A Nanobody against a DUF6438 Domain-Containing Protein, Swap by Swap

The target is a DUF6438 domain-containing protein from Halanaerobium saccharolyticum.

Target sequence: MFKKISLERTACYGHCPIYKLDIFADGKVNYFGELFVRIEGFKSWQLSAESIEKLNEVIYKYDYFNIKEQMVTMMSSDSPSCITEIKMDDGRERKIKNDYGCNQWPLKLKAFENRIDKIVNSEQYVNEDE

Starting nanobody, numbered sequentially along the chain: QVQLQESGGGLVQPGGSLRLSCAASGSDFIVLSMGWYRQTPGNQRELVATILSSGRMYYADSLKGRFTISRENAENTVYLQMNSLKPEDTAIYYCKYVLEFTDTIRETYWGQGTQVTVSS

Predicted structure:
């Protein structure tokens, strides 16, 4: 069971969304929009029990704590990073900075990061309306 | 207990220049970004320019290179140099700081606003 999940998306050369999510075991989500997001500043909301369960499921499904680095064969300096930090109730902690400009991490890590956003629906504050 | 102190606004003729400044007082924080927004009556506050802690700068496309953001890190001060001012630049200008505190809490601070009026 997770105690806390943090996800941060950083600057790129262009207009990439810059924001941070903090997700707690009780389902509280804290969002801070810094720049190039629809809603800047602080927002907070409550996840359903189903969403909390889904977050725990994807941590194990993607094997977050055992994801291995790869040999870097590509690098770009203008890409954003996604920074995740997960603390479990059993004492395990891991922080990963996934630089999208290089191939240090397998593609499943990016898929996992995107699943977090979808499960918590951060898109309501990050993305422009249709 | 962060306080922002803005200065440099006022009345200027078209084609003139102004330099806005905004200093953040206080301690026990890291500055993540500093920037300027402006607002006219009946409209949303819009981004003018931002400088990130890395030194990376962003400008609103509508400025067409007339404005320059800069900073003095030792004094936690951000500047906006506004050149070739036009009547449409008339607005209240707000400085914005994004800070991170010792427990990784992030907060946005806004200045009180500084009127810039461009009129003959």
């Amino acid at each position: 069971m997770f105690k806390k999940i943090s996800l941060e998306r950083t600057a790129c050369y262009g207009h990439c969304p810059i924001y941070k999510l903090d997700i707690f075991a009780d389902g509280k989500v804290n969002y801070f929009g810094e720049l190039f997001v629809r809603i800047e500043g602080f927002k907070s909301w409550q996840l359903s029990a189903e969403s909390i369960e889904k977050l725990n499921e994807v941590i194990y499904k993607y094997d977050y704590f055992n994801i291995k680095e790869q040999m870097v064969t590509m690098m770009s300096s203008d890409s954003p990073s996604c920074i995740t930090e997960i603390k479990m109730d059993d004492g395990r902690e891991r922080k990963i900075k996934n630089d999208y400009g290089c191939n240090q991490w397998p593609l499943k890590l990016k898929a996992f990061e995107n699943r977090i956003d979808k499960i918590v629906n951060s898109e309501q504050y990050v993305n422009e309306d249709e | 207990q962060v306080q922002l102190q803005e200065s440099g606004g006022g009345l200027v003729q078209p084609g003139g220049s102004l330099r806005l400044s905004c200093a953040a007082s206080g301690s026990d924080f890291i500055v993540l970004s500093m920037g300027w927004y402006r607002q006219t009556p009946g409209n949303q506050r819009e981004l003018v320019a931002t400088i990130l802690s890395s030194g990376r700068m962003y400008y609103a496309d509508s400025l067409k290179g007339r404005f320059t953001i800069s900073r003095e890190n030792a004094e936690n001060t951000v500047y906006l140099q506004m050149n070739s001012l036009k009547p449409e630049d008339t607005a209240i200008y707000y400085c914005k700081y994004v800070l991170e505190f010792t427990d990784t809490i992030r907060e946005t601070y806004w200045g009180q606003g500084t009127q810039v009026t461009v009129s003959s």

Every structure and every outcome below is a model's prediction; nothing here has been measured in a laboratory.

1. Problem: The first variant is L52A/V98T, made on the starting design, which serves as the first incumbent. Leu52, in CDR2, grazes the target's Ala11, Ile18 and Glu34. Val98, in CDR3, rests against the target's Phe32 and Glu34. What happens when both side chains change?

Solution: Predicted binding is much weaker, and the starting design remains the incumbent. The model finds no dependable placement for the variant, so its new contacts can't be read. Alanine is smaller than leucine and threonine more polar than valine, so a loss of greasy surface is a plausible cause, but the pair doesn't show which swap matters.

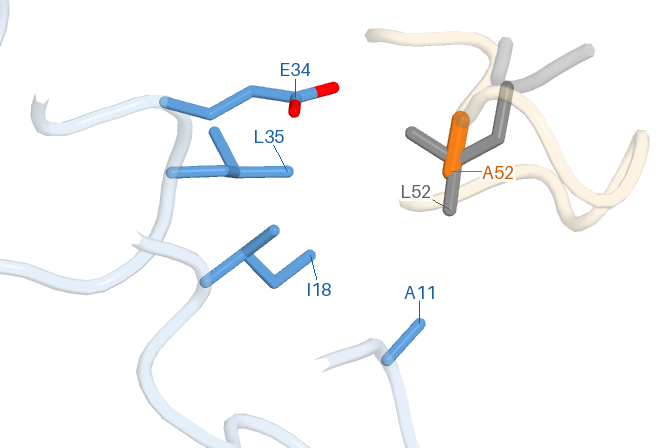
L52A laid onto the earlier design's pose, with the old side chain gray, the new one orange and the target's Ala11, Ile18, Glu34 and Leu35 blue. Only one of the repeated predictions is pictured each time, with dashes for its possible hydrogen bonds; the description keeps to bonds found in a majority of the models.

2. Problem: R106V changes one residue in CDR3. Arg106 forms a salt bridge with the target's Glu8 and lies against Lys20 and Phe32, although Lys20 carries the same charge. Can valine take its place?

Solution: The variant is expected to be a far weaker binder, and the incumbent stands. No trustworthy pose emerges. Valine is uncharged and cannot form a salt bridge with Glu8, which probably accounts for much of the loss.

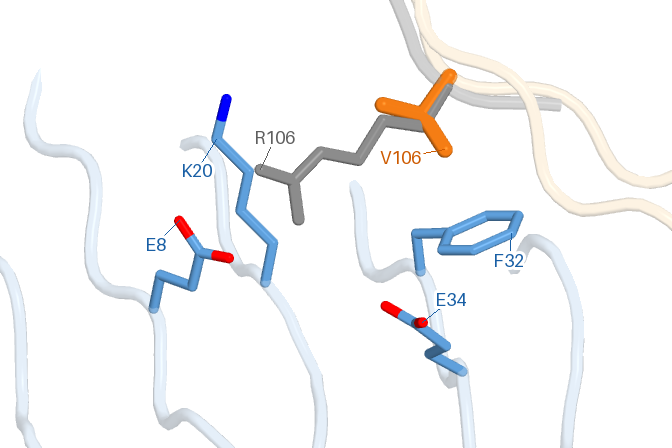
R106V laid onto the earlier design's pose, with the target's Glu8, Lys20, Phe32 and Glu34.

3. Problem: S33H/R106V pairs the previous swap with one in CDR1. Ser33 hydrogen-bonds to the target's Glu34, while Arg106 holds its salt bridge with Glu8. Does histidine at position 33 alter the picture?

Solution: It brings no rescue: predicted binding is again much weaker, and the incumbent is unchanged. The complex is not placed with any confidence. Since R106V alone does similar harm, the lost charge opposite Glu8 may be enough to explain the result, and the effect of S33H stays unknown.

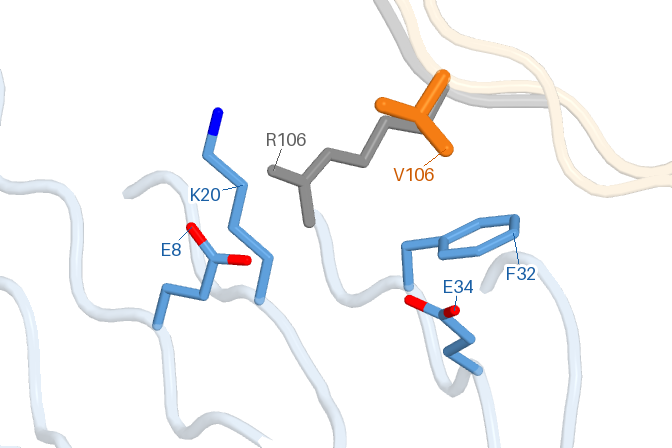
R106V, from the variant that also carries S33H, laid onto the earlier design's pose with the target's Glu8, Lys20, Phe32 and Glu34.

4. Problem: L52M/Y58I changes two CDR2 residues. Leu52 makes light contact with the target's Ala11, Ile18 and Glu34. Tyr58 hydrogen-bonds to the backbone of Cys12 and lies against Leu35 and Phe36. Will two other hydrophobic side chains serve as well?

Solution: Much weaker binding is predicted, so the incumbent stays. The model can't settle on a pose. Isoleucine is greasy but has neither tyrosine's ring nor its hydroxyl, so it can't replace the hydrogen bond to Cys12. That is a likely contributor, though L52M may share the blame.

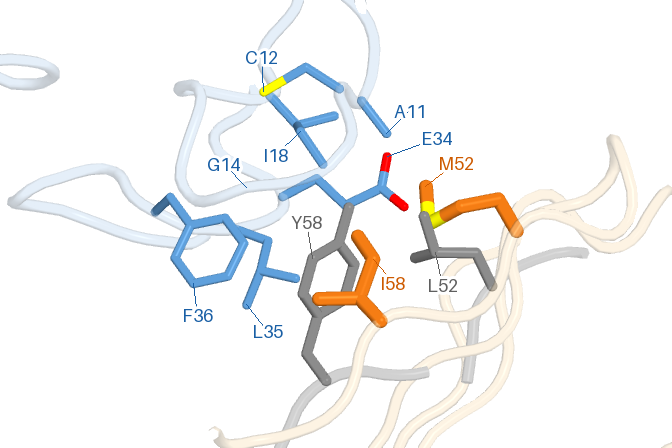
Y58I and L52M beside the target's Ala11, Cys12, Gly14, Ile18, Glu34, Leu35 and Phe36.

5. Problem: T102S/T104G trims two CDR3 residues. Thr102 has no lasting contact with the target, and Thr104 only brushes Lys20. Does it matter what sits here?

Solution: It does, according to the model: predicted binding is stronger, and this variant becomes the incumbent, so both swaps are carried forward. Ser102 still has no steady contact, and Gly104 gives up the light touch on Lys20. The contacts therefore don't explain the gain, and the two swaps can't be told apart.

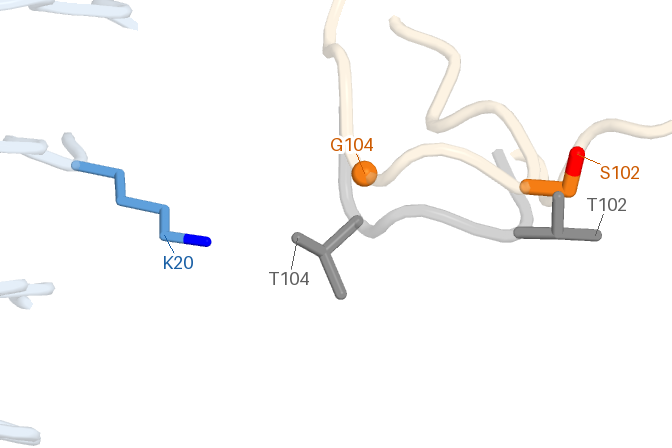
T104G and T102S, with the target's Lys20.

6. Problem: R106W returns to Arg106 in CDR3, which in the incumbent still pairs with the target's Glu8 and lies along Lys20 and Phe32. Could a large aromatic ring near Phe32 make up for the missing charge?

Solution: Apparently not. The variant is expected to be a much weaker binder, and the incumbent holds. Its pose is too uncertain to yield contacts. Tryptophan has bulk and aromaticity but no positive charge for Glu8, so the result fits the one seen with valine.

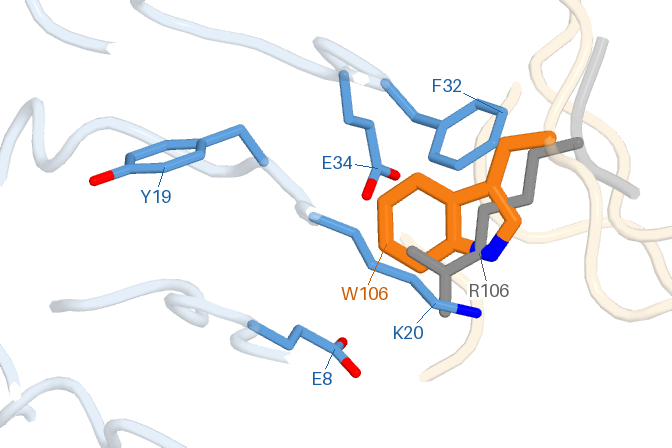
R106W, with the target's Glu8, Tyr19, Lys20, Phe32 and Glu34.

7. Problem: R106K/E107R keeps a positive charge at position 106 and reverses the charge next door. Arg106 has its salt bridge with Glu8 and its contacts with Lys20 and Phe32; Glu107, also in CDR3, only skims Phe32. Is any positive side chain enough at 106?

Solution: Predicted binding is weaker, though the drop is not as large as with valine or tryptophan, and the incumbent stays. Lys106 keeps the salt bridge with Glu8 and the contact with Phe32 but no longer lies against Lys20. Arg107 touches Phe32 as lightly as before, and the binder's Arg56 gains contact with Tyr13. The retained charge probably softens the loss, while the remaining deficit could come from either swap.

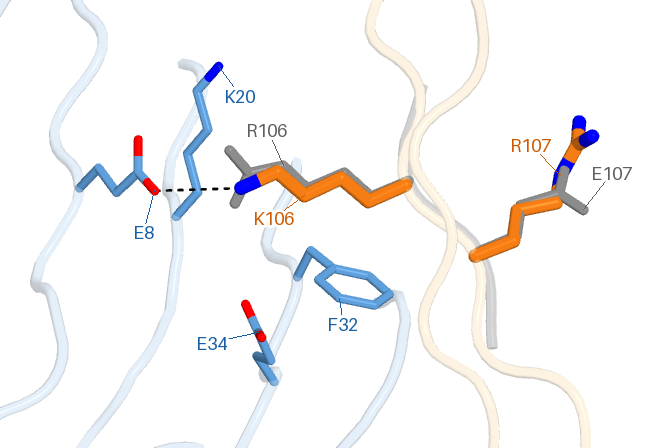
R106K and E107R, with the target's Glu8, Lys20, Phe32 and Glu34.

8. Problem: T50F/Y58S enlarges one CDR2 side chain and shrinks another. Thr50 rests on the target's Leu35. Tyr58 bonds to the backbone of Cys12 and covers Leu35 and Phe36. Can the new phenylalanine stand in for the missing ring?

Solution: The prediction is much weaker binding, and the incumbent remains. No reliable pose is available. Serine keeps a hydroxyl but is far too small to cover what tyrosine covers, which may be the main problem; an oversized Phe50 could also be at fault.

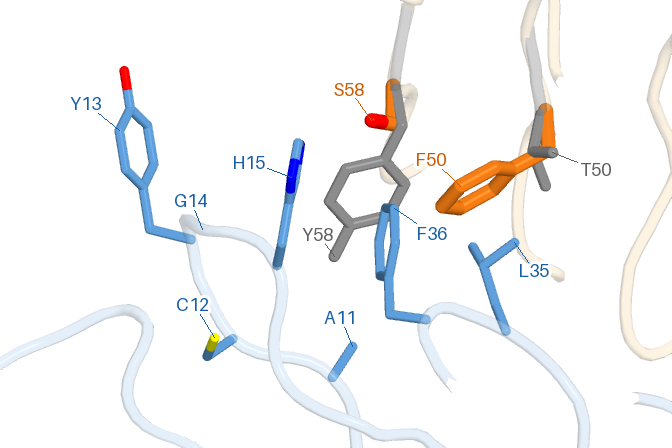
Y58S and T50F laid onto the earlier design's pose, with the target's Ala11, Cys12, Tyr13, Gly14, His15, Leu35 and Phe36.

9. Problem: T108V is a single swap near the end of CDR3, where Thr108 lightly meets the target's Phe32 and Gly41. Valine has nearly the same shape but is more hydrophobic. Is that an advantage?

Solution: The variant is expected to be a weaker binder, so the incumbent keeps its threonine. Val108 settles more firmly against Phe32, but the touch on Gly41 disappears. The closer contact with Phe32 would suggest a gain, so the contacts don't really explain this drop.

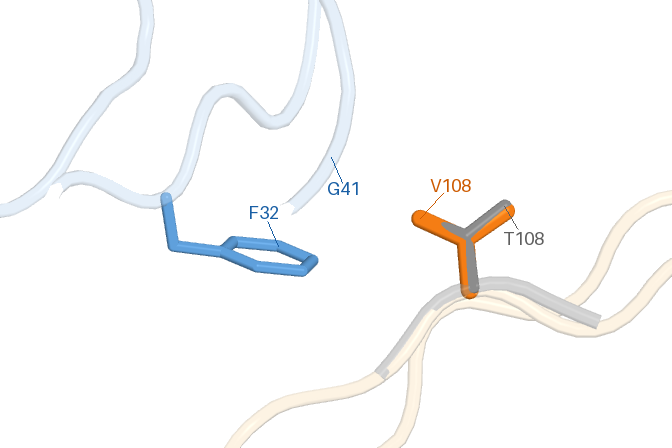
T108V, with the target's Phe32 and Gly41.

10. Problem: Y58R/K96R puts arginine at two positions. Tyr58, in CDR2, holds the backbone of Cys12 and covers Leu35 and Phe36. Lys96, in CDR3, hydrogen-bonds to the backbone of Glu34 and forms a salt bridge with Glu40. Does arginine suit both?

Solution: Predicted binding is much weaker, and the incumbent is kept. The model offers no firm placement. K96R preserves the charge, whereas Y58R exchanges an aromatic ring for a charged chain beside Leu35 and Phe36. The latter looks the likelier culprit, but this pair can't prove it.

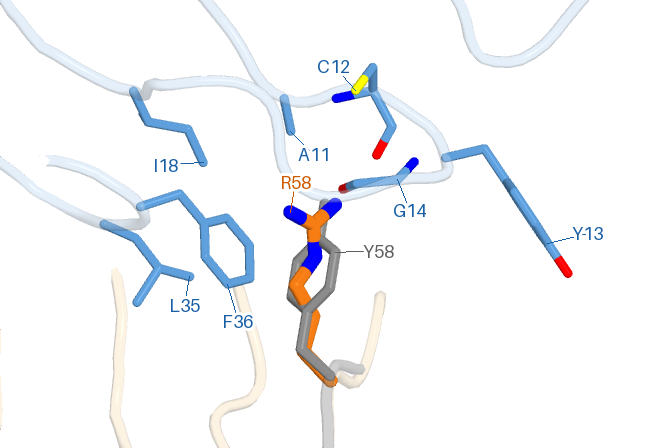
Y58R laid onto the earlier design's pose, with the target's Ala11, Cys12, Tyr13, Gly14, Ile18, Leu35 and Phe36.

11. Problem: L32F/Y58R repeats the arginine at 58 with a different partner. Leu32, in CDR1, just reaches the target's Glu34, and Tyr58 has the same contacts as before. Does the new company change the verdict?

Solution: No: the variant is expected to be a far weaker binder, and the incumbent survives. Again the pose is unresolved. Y58R now accompanies two large losses, consistent with a need for an aromatic side chain against Leu35 and Phe36, though it has never been tried alone.

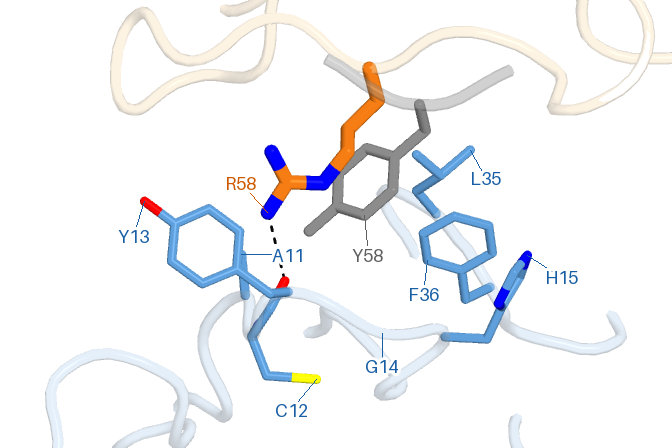
Y58R, with the target's Ala11, Cys12, Tyr13, Gly14, His15, Leu35 and Phe36.

12. Problem: L32K/R56N moves a positive charge into CDR1 and removes one from CDR2. Leu32 grazes Glu34. In the incumbent, Arg56 lies against Cys12 and forms a salt bridge with the target's Asp78. What does the exchange do?

Solution: Weaker binding is predicted, and the incumbent stays. Lys32 still only grazes Glu34, and Asn56 keeps no more than a faint touch on Ala11 and Cys12. Neutral asparagine can't form the salt bridge with Asp78, a probable reason for the drop, although L32K may contribute.

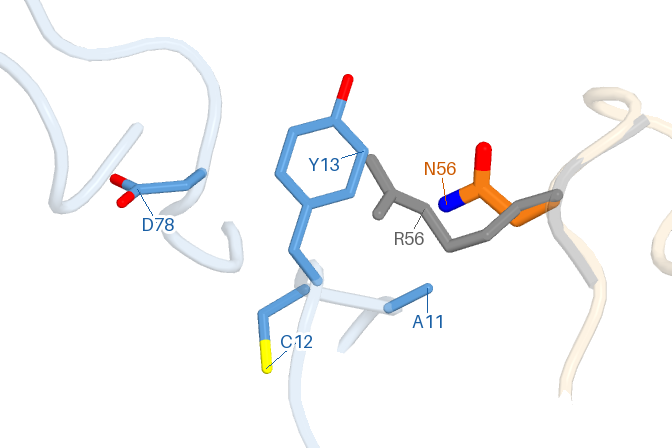
R56N, with the target's Ala11, Cys12, Tyr13 and Asp78.

13. Problem: L52V/Y58N returns to CDR2. Leu52 lightly touches the target's Ala11, Ile18, Glu34 and Leu35. Tyr58 keeps its hydrogen bond to the backbone of Cys12 and its cover over Leu35 and Phe36. Can a polar asparagine do the work of tyrosine?

Solution: The model predicts much weaker binding, leaving the incumbent in place. It gives no pose worth reading. Asparagine can hydrogen-bond but has no ring to lay over Leu35 and Phe36, which may explain the loss; L52V can't be excluded as a cause.

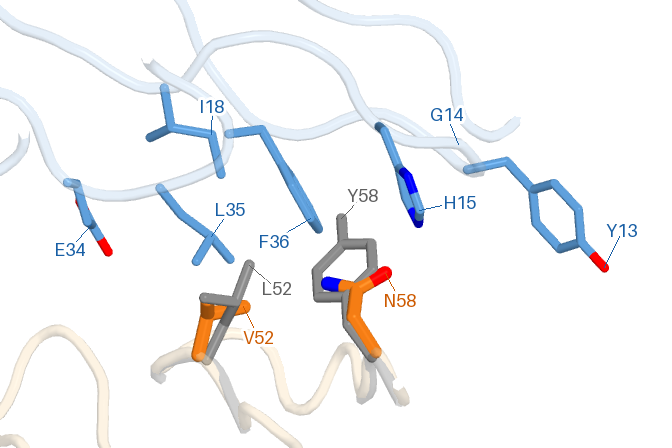
Y58N and L52V laid onto the earlier design's pose, with the target's Tyr13, Gly14, His15, Ile18, Glu34, Leu35 and Phe36.

14. Problem: L32W/R56I makes both positions hydrophobic. Leu32 in CDR1 grazes Glu34, and Arg56 in CDR2 touches Cys12 and pairs with Asp78. Can greasy bulk replace the charge?

Solution: Predicted binding is much weaker, and the incumbent holds. The model commits to no pose. Isoleucine, like asparagine, offers no charge to Asp78, so that loss is again a reasonable suspect. Bulky Trp32 may add to the damage.

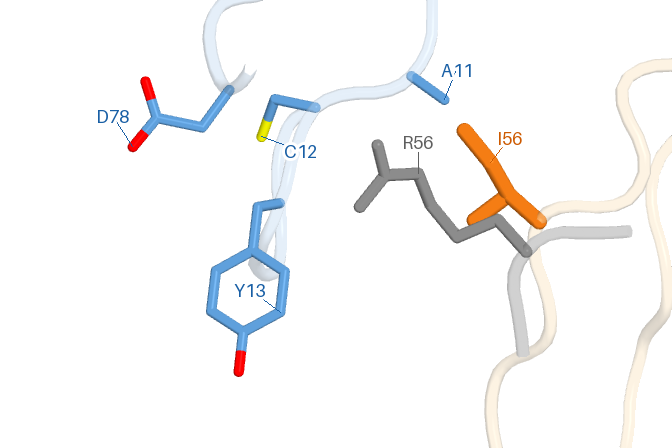
R56I, with the target's Ala11, Cys12, Tyr13 and Asp78.

15. Problem: E107S/T108K alters two neighbors in CDR3. Glu107 skims Phe32, and Thr108 lightly meets Phe32 and Gly41. Does a long, charged side chain at 108 help?

Solution: The variant is expected to be a weaker binder, so the incumbent is unchanged. Ser107 still skims Phe32. Lys108 rests on Gly41 but loses Phe32, perhaps because a charged side chain is a poor match for an aromatic one. The share due to E107S is unknown.

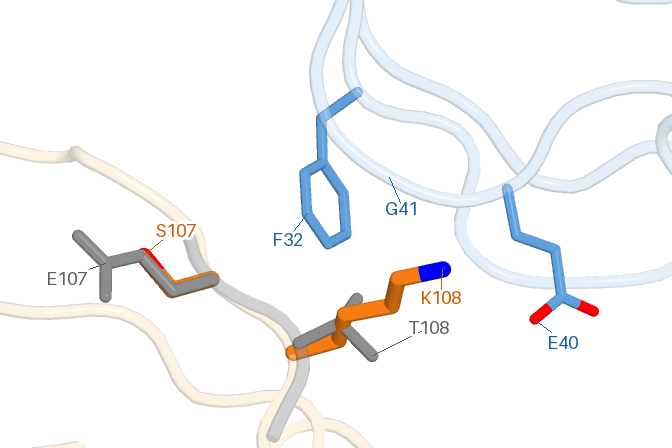
T108K and E107S, with the target's Phe32, Glu40 and Gly41.

16. Problem: T108I tests position 108 alone once more. Thr108 has only its light contacts with Phe32 and Gly41, and isoleucine is one carbon larger than the valine tried earlier. Does that carbon count?

Solution: Here predicted binding is stronger, and T108I joins the incumbent. Ile108 rests against Phe32, Glu40 and Gly41, a broader footprint than valine's. The extra size probably lets this hydrophobic side chain cover more of the target.

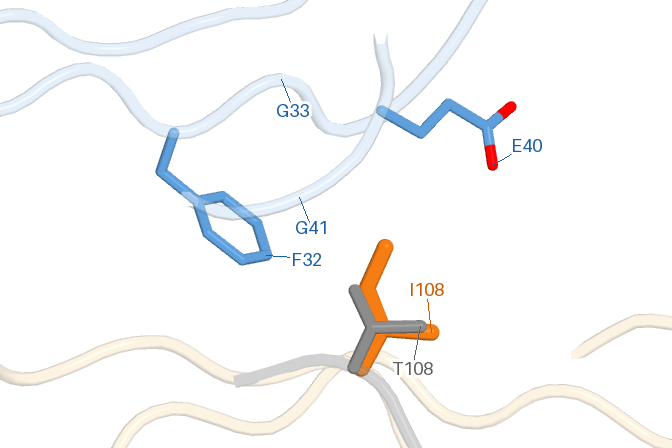
T108I, with the target's Phe32, Gly33, Glu40 and Gly41.

17. Problem: V31P/L99F changes one residue in CDR1 and one in CDR3. Neither Val31 nor Leu99 has a steady contact with the target. Are such positions free to vary?

Solution: Not in this pair: predicted binding is weaker, and the incumbent stays. Pro31 and Phe99 also lack steady contacts, so the interface doesn't explain the drop. Proline's rigidity or phenylalanine's bulk might disturb the loops, but that is only a guess.

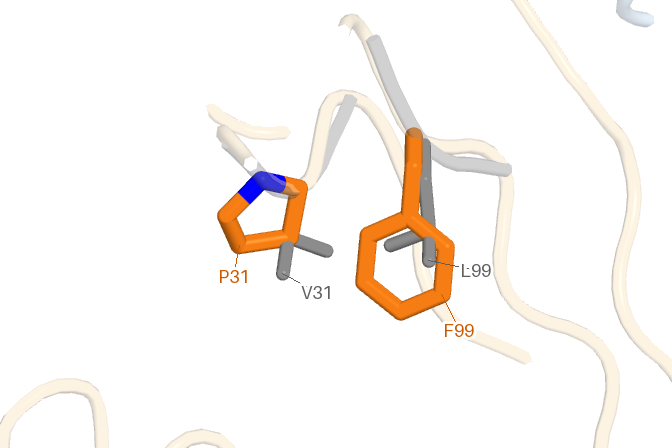
V31P and L99F, with no target residue close enough to be drawn.

18. Problem: V98N/I108L changes two CDR3 residues that both touch the target. Val98 lies against Phe32 and Glu34; Ile108 covers Phe32, Glu40 and Gly41. What do a polar residue at 98 and a reshaped hydrophobic one at 108 do?

Solution: The model expects a stronger binder, and the variant becomes the incumbent. Asn98 and Leu108 touch the same target residues as their predecessors, while Arg56 loses its packing against Cys12. The contacts don't account for the gain, and neither swap can claim it alone.

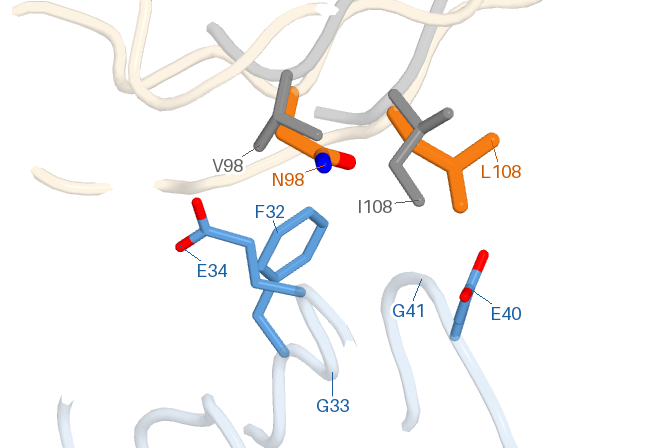
I108L and V98N, with the target's Phe32, Gly33, Glu34, Glu40 and Gly41.

This last variant is the overall best, with much stronger predicted binding than the starting design. It carries V98N, T102S, T104G and T108L.

Final design: QVQLQESGGGLVQPGGSLRLSCAASGSDFIVLSMGWYRQTPGNQRELVATILSSGRMYYADSLKGRFTISRENAENTVYLQMNSLKPEDTAIYYCKYNLEFSDGIRELYWGQGTQVTVSS

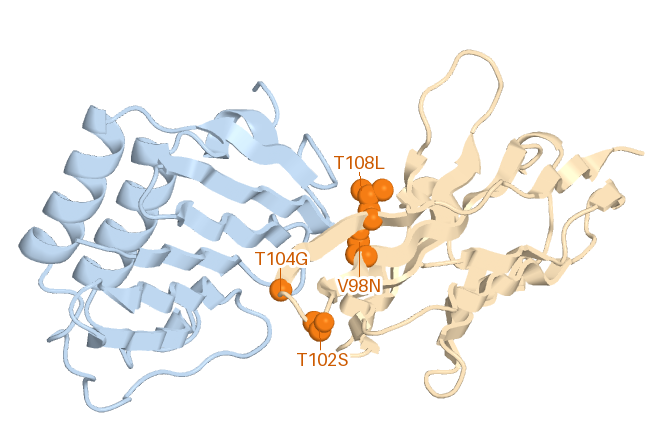
The whole final complex, with the target pale blue, the binder pale orange and the side chains that differ from the start shown as orange spheres.

What this target wants from a binder, as far as the predictions show, is charge at the edges and a snug hydrophobic fit between. Position 106 carries the clearest lesson: they favor arginine facing Glu8, since uncharged valine and tryptophan both fail badly, while lysine, tested beside E107R, loses less. At 58 they favor tyrosine, which bonds to the backbone of Cys12 and covers Leu35 and Phe36. Isoleucine, serine, asparagine and arginine all coincide with large losses, though always with a second swap. Arginine at 56 suits Asp78, and both uncharged replacements do worse, again in company.

Position 108 favors a larger hydrophobic side chain over Phe32, Glu40 and Gly41. Isoleucine helps on its own and leucine sits in the best design, whereas valine and, in a pair, lysine do worse. Asparagine is acceptable at 98 beside Leu108. Ser33, facing Glu34, and Lys96, facing Glu40, are sensible to keep, but no swap tests either alone. The same caution applies to Leu52, whose replacements all appear in poorly predicted pairs. Finally, residues without steady contacts still deserve care: changes at 102 and 104 accompany a gain, and changes at 31 and 99 a loss, for reasons the interface doesn't reveal.